Student: The target is a CheW-like domain-containing protein from Lactonifactor, possibly just one domain of it.

Target sequence: MDYITVNTGTRIFYIEKKMTEAIVRDPEILTVPEGEENLLGLSVYHGRLVVYHQLGDKKSYSCGIIIKAGGEMLPGIPADTVGEEEADPSCLTMLMEGVWGKKSD

Starting minibinder: MSKKEEKRAEKFKEFFKKILPKLLKEGTSPEVIYMILLKLIKLFLGPKESKKVAKEVLEALEEILEEIKKEKQ

Computed backbone of the complex, before any changes:
């Protein structure tokens, strides 16, 4: 299966390419007041709201990976080091729909 | 409504004033914006938020949406 990879320096996350709505360069992410620590913020993408959550420890990002979802809100992943990789999903653990991590992590 | 809840409501009103114009520029209808804001209140303030705080924030945002709507038409 084809994946988009996000390398945070300590972990690699695997995002199903078929579940990727878009990759947005330098998204304008608005920080939410009093939000939970893993909530980076919100952005707008073609009239829909993207909710960005930190999956790793790295706080810097150069792009946002938007995950396909029904409804008005889409999950977003802030990313800096992005790649592509074909992998066997049996070697991975699903963290959320369309987003995987390594079983050893 | 407690003083703590009032301060939270004001902070979220200020945040929503920043995001509303962005949604409108992208062509999102006021009705869809209203539904998104309801979901955002639940997401950020949690399921324990009082109905009073949610209603006050939504009423303020409805006024802002009405004013923007008049200027576009």
């Amino acid at each position: 299966m084809d994946y988009i990879t996000v390398n945070t320096g300590t972990r690699i996350f695997y995002i199903e390419k078929k579940m990727t709505e878009a990759i947005v360069r330098d998204p304008e992410i608005l920080t939410v007041p009093e939000g939970e620590e893993n909530l980076l913020g919100l952005s707008v993408y073609h009239g829909r709201l993207v909710v960005y959550h930190q999956l790793g420890d790295k706080k810097s990002y150069s792009c946002g990976i938007i995950i396909k979802a029904g409804g008005e809100m889409l999950p977003g992943i802030p990313a800096d080091t992005v790649g592509e990789e074909e992998a066997d999903p049996s070697c991975l653990t699903m963290l959320m729909e369309g987003v995987w991590g390594k079983k050893s992590d | 409504m407690s003083k703590k809840e009032e301060k939270r409501a004001e902070k979220f009103k200020e945040f929503f004033k920043k995001i509303l114009p962005k949604l409108l520029k992208e062509g999102t209808s006021p009705e869809v914006i209203y539904m998104i804001l309801l979901k955002l209140i639940k997401l950020f303030l949690g399921p324990k938020e009082s109905k009073k705080v949610a209603k006050e924030v939504l009423e303020a945002l409805e006024e802002i949406l009405e004013e923007i709507k008049k200027e576009k038409q």

Every structure and binding outcome here is computed rather than measured.

In the first trial, how does the binder substitution F12Y affect the bound state?

Tutor: Its predicted stability is about the same. Either ring rests against target P33, so the added hydroxyl seems tolerated. The starting design remains the best design so far.

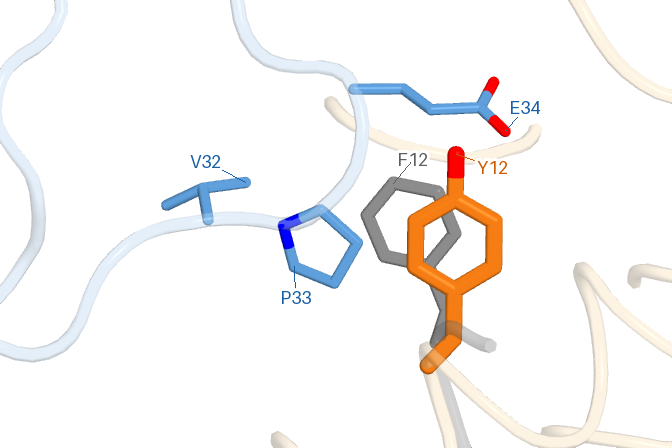
F12Y beside target V32, P33 and E34, with the old side chain gray, the new one orange and target residues blue. In every panel, a dashed line is a polar contact in that particular model; the text counts only contacts that most of the models share.

Student: Is L40V enhancing, neutral or detrimental for affinity?

Tutor: Neutral, as modelled. On the binder's second helix, leucine touches target L42 and L49. Valine reaches only L42, but that smaller hydrophobic contact apparently suffices.

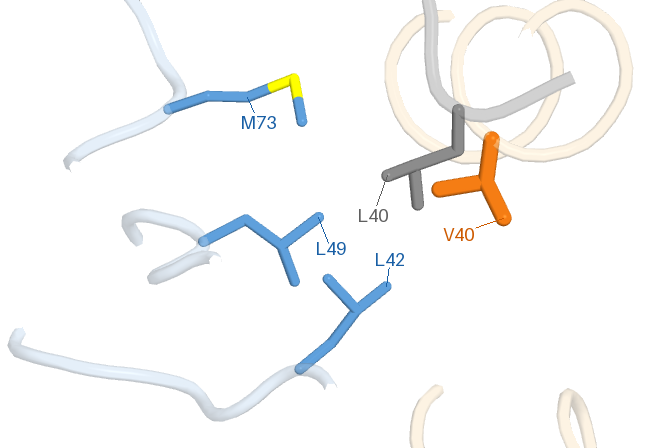
L40V with target L42, L49 and M73.

Student: Does F15I+K39G improve affinity?

Tutor: No, predicted affinity is steady. F15, on the binder's first helix, spans target L30 through P33 and L42, while isoleucine keeps only V32. Glycine gives up binder K39's salt bridge to target E72. The contacts don't explain why these losses cost so little.

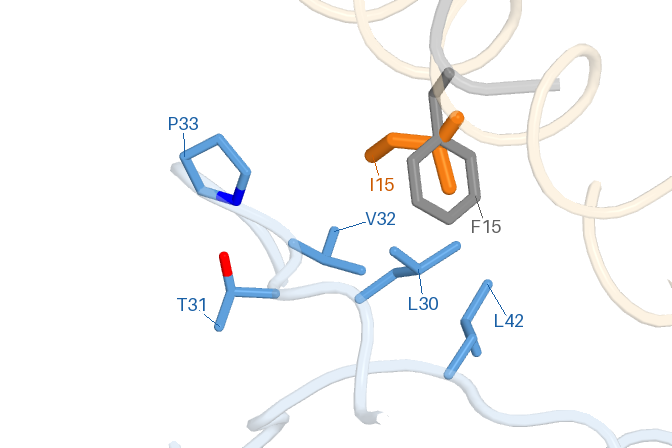
F15I with target L30, T31, V32, P33 and L42.

Student: Does the F44V variant retain less affinity than the best design so far?

Tutor: No, it is expected to retain about the same. F44, on the binder's second helix, meets target V32, L39 and L42. Valine touches only V32 but keeps the position nonpolar.

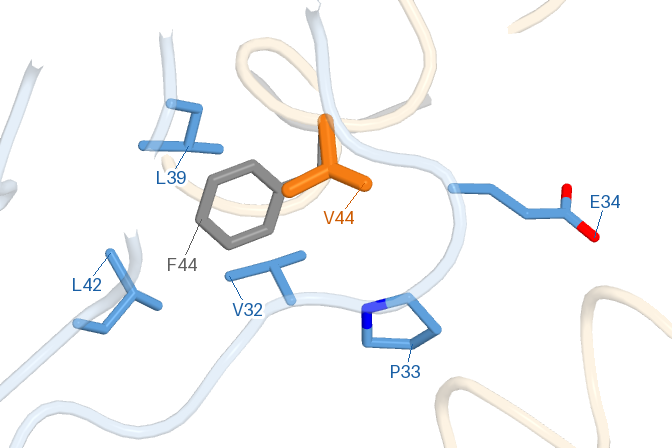
F44V with target V32, P33, E34, L39 and L42.

Student: Does L40E lose or gain affinity?

Tutor: It loses predicted affinity, and the binder can't be placed reliably. Burying a carboxylate against target L42 and L49 would probably cost hydration with no compensating partner.

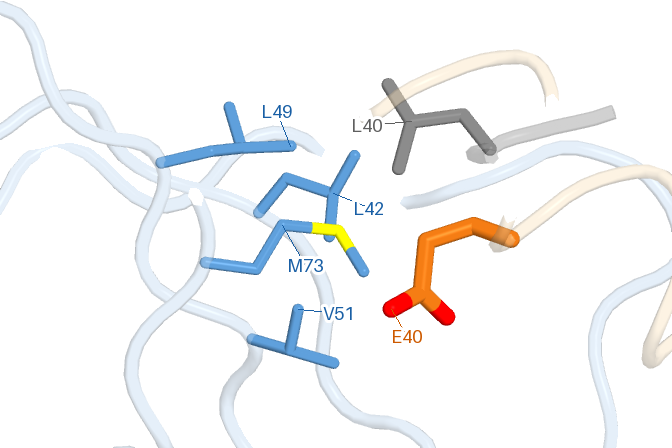
L40E laid onto the earlier design's pose, with target L42, L49, V51 and M73.

Student: Does F15R+L23Y damage the interface?

Tutor: Yes, binding is predicted to suffer, and the pose is uncertain. Arginine brings charge to the largely nonpolar patch that binder F15 covered, while tyrosine adds bulk where binder L23 met target V44. Either could be responsible.

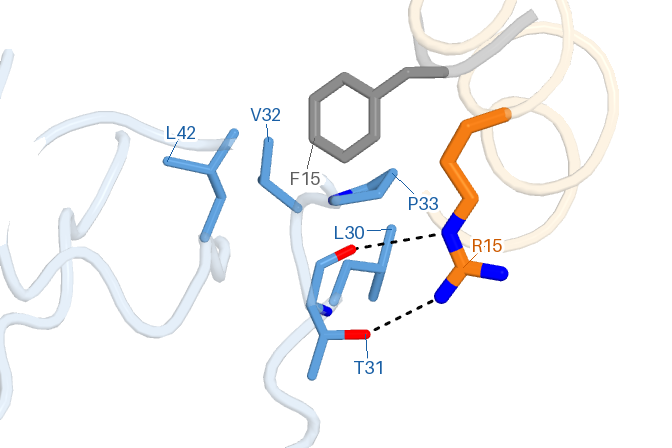
F15R with target L30, T31, V32, P33 and L42.

Student: What does F44E do to the bound state?

Tutor: It is predicted to destabilise it, leaving no dependable pose. Since valine is tolerated here, the likely problem is charge against target V32, L39 and L42, rather than loss of the ring.

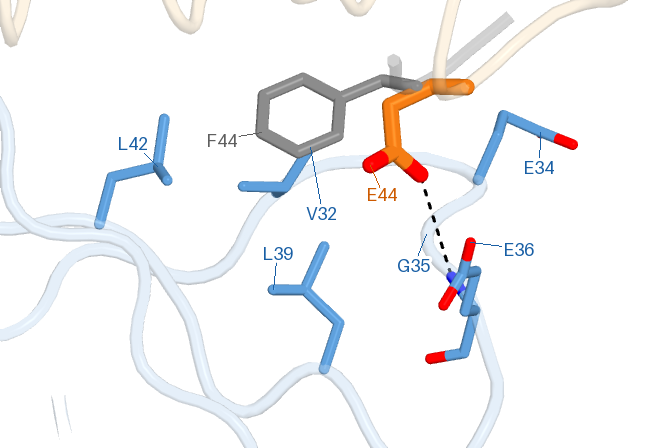
F44E with target V32, E34, G35, E36, L39 and L42.

Student: How would you classify P21E+A60F?

Tutor: Strongly enhancing in the prediction, so this becomes the best design so far. Neither position touches the target steadily, before or after. Elsewhere, binder R8 and F12 gain contact with target E34, and binder L23 with target G47. Binder K11 loses its salt bridge to E34, and binder I19 and F44 leave target L42.

These shifts don't readily explain the gain. Removing proline may regularise the first helix, and phenylalanine on the third may fill out the binder's core, but neither substitution is tested alone.

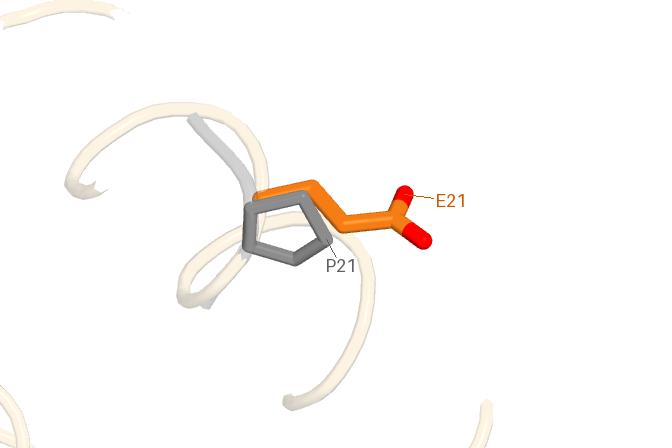
P21E, with no target residue close enough to draw.

Student: With that pair carried forward, does F12I+K22S improve affinity?

Tutor: No, predicted affinity drops sharply, and the placement becomes unreliable. Binder F12 lay against target P33 and E34, while binder K22 formed a salt bridge with target E28 and touched L30 and V44. Smaller side chains may leave both patches poorly covered, though their effects can't be separated.

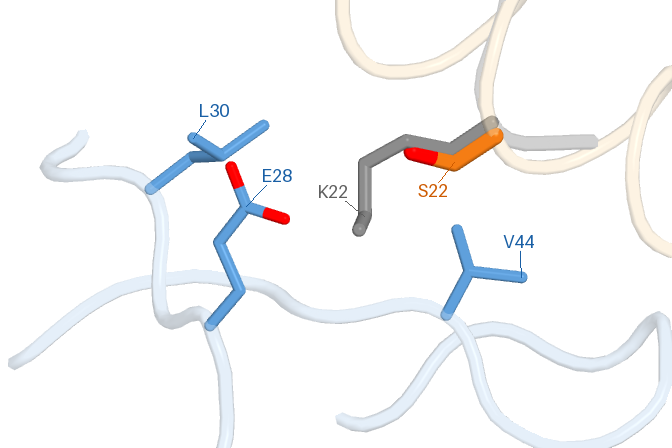
K22S with target E28, L30 and V44.

Student: Does T28Y+L40M retain less affinity?

Tutor: Yes, far less by prediction, with no trustworthy pose. Binder T28, in a loop, only grazed target G47, and tyrosine may crowd that spot. Methionine stays hydrophobic but may fit target L42 and L49 less well than leucine. The cause is unresolved.

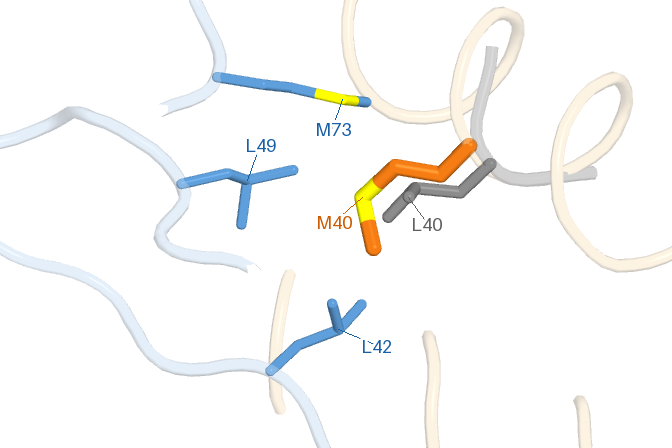
L40M with target L42, L49 and M73.

Student: Does K22M lose or gain affinity?

Tutor: It gains predicted affinity and becomes the best design so far. The salt bridge goes, but methionine lies against target E28, L30, S43 and V44, with S43 a new partner. Binder F44 also regains target L42. A long, uncharged side chain seems to suit this partly hydrophobic surface better than lysine does.

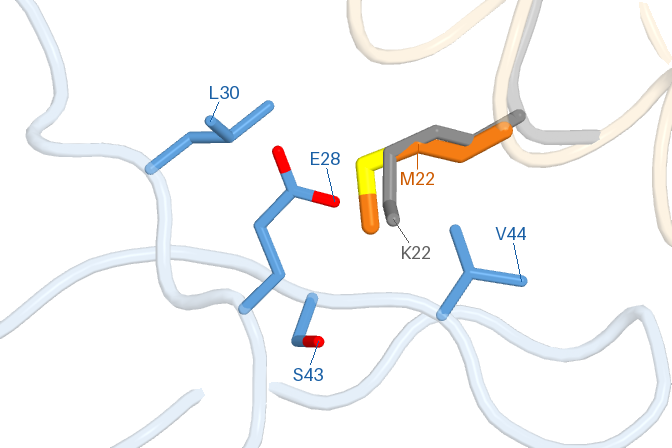
K22M with target E28, L30, S43 and V44.

Student: Building on that design, does L40Y+E56A damage the interface?

Tutor: Yes, modelled binding suffers greatly. Tyrosine keeps target L49 but trades L42 for M73. Binder F44 loses target L39, and binder E26 loses target G47, suggesting that the larger ring displaces the binder. Position 56, on the third helix, has no steady target contact either way, but could matter through the fold.

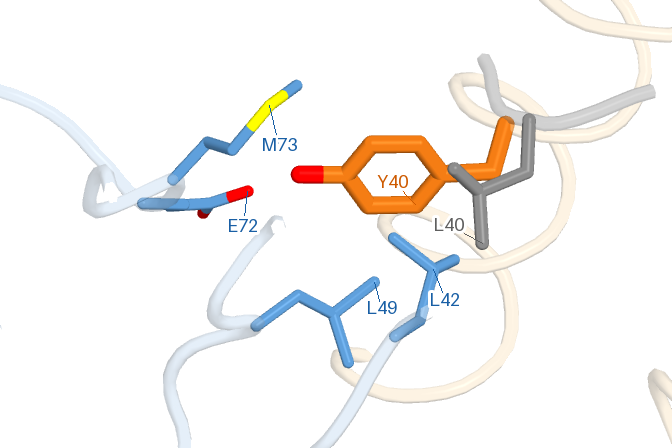
L40Y with target L42, L49, E72 and M73.

Student: How does F44L+P47E affect the bound state?

Tutor: Its computed stability is essentially unaltered, so the pair isn't kept. Like valine earlier, leucine holds target V32 but loses L39 and L42. Binder position 47, in a loop, makes no lasting contact with either side chain.

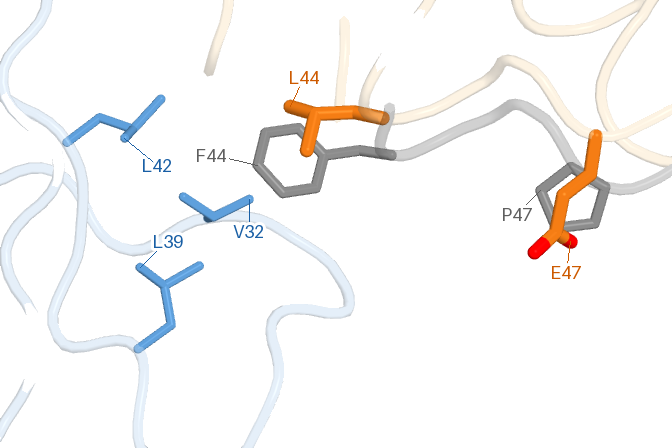
F44L+P47E with target V32, L39 and L42.

Student: Is P47E+K51M enhancing, neutral or detrimental?

Tutor: Neutral, by prediction. Neither the loop position nor position 51 on the binder's third helix engages the target steadily, before or after, which may explain the tolerance.

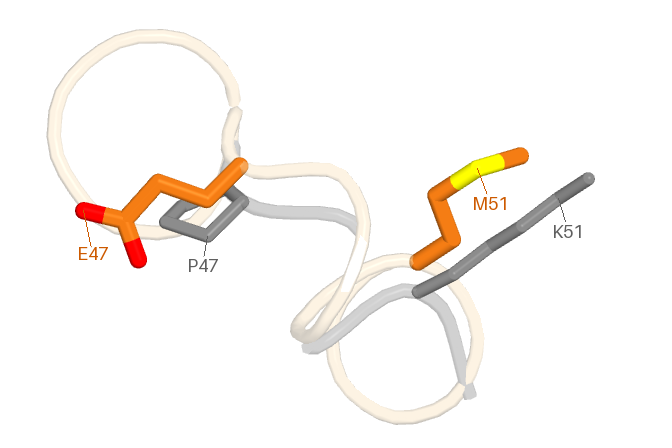
P47E+K51M, with no target residue close enough to draw.

Student: Does I19L+L40Y improve affinity?

Tutor: No, predicted affinity drops. Leucine at binder position 19 keeps target L30 and adds L49. Tyrosine again swaps target L42 for M73, and the contacts with target L39 and G47 are again lost. That repetition makes L40Y the likely cause, although it is never tested alone.

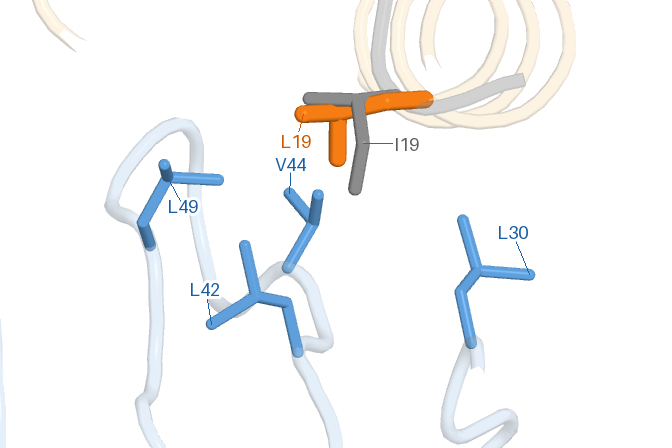
I19L with target L30, L42, V44 and L49.

Student: Does the L65K variant retain less affinity?

Tutor: Yes, it is expected to retain far less. Neither side chain at this third-helix position touches the target steadily. Binder L43 gains target M73 and binder E26 loses target G47, which hardly explains the drop. Lysine may instead disturb the hydrophobic packing that holds the binder's helices together.

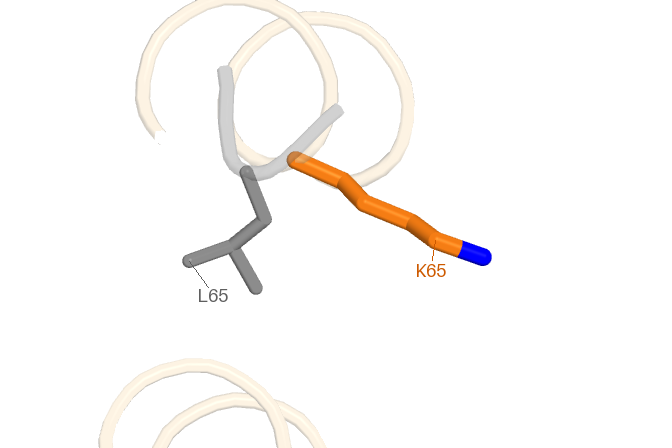
L65K, with no target residue close enough to draw.

Student: Which design is best overall?

Tutor: The one carrying P21E+K22M+A60F. Its predicted binding is far better than the start's, and its interface is modelled with confidence.

Final sequence: MSKKEEKRAEKFKEFFKKILEMLLKEGTSPEVIYMILLKLIKLFLGPKESKKVAKEVLEFLEEILEEIKKEKQ

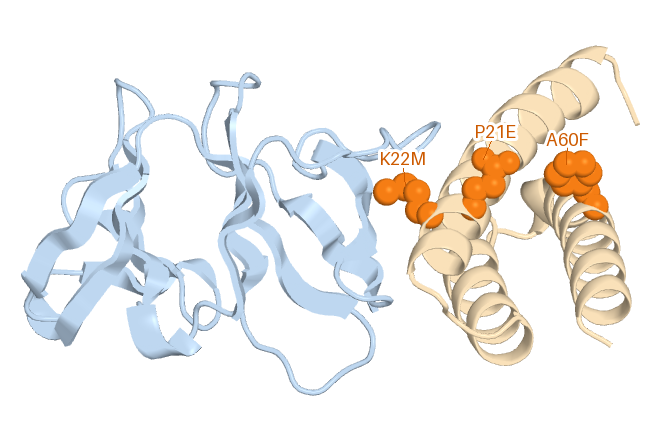
The final complex, with the target pale blue, the binder pale orange and side chains that differ from the start as orange spheres.

Student: What does this target want from a binder?

Tutor: The predictions favor nonpolar coverage of target L30, V32, P33, L39, L42, V44 and L49. Binder F12, F15, I19, M22 and L23 supply it from the first helix, and I36, L40 and F44 from the second. Position 22 does better with methionine than lysine. Position 40 suits leucine or valine, while 15 and 44 accept smaller hydrophobic side chains and 12 accepts either aromatic tried.

Around that patch, binder R8 and K39 form salt bridges with target E34 and E72, though the latter seems dispensable, and binder E26 hydrogen-bonds to the backbone of target H46.

Away from the interface, the predictions favor keeping binder E21 and F60 together and retaining L65. They argue against glutamate at 40 or 44 and lysine at 65 and, less certainly, against tyrosine at 40 or arginine at 15.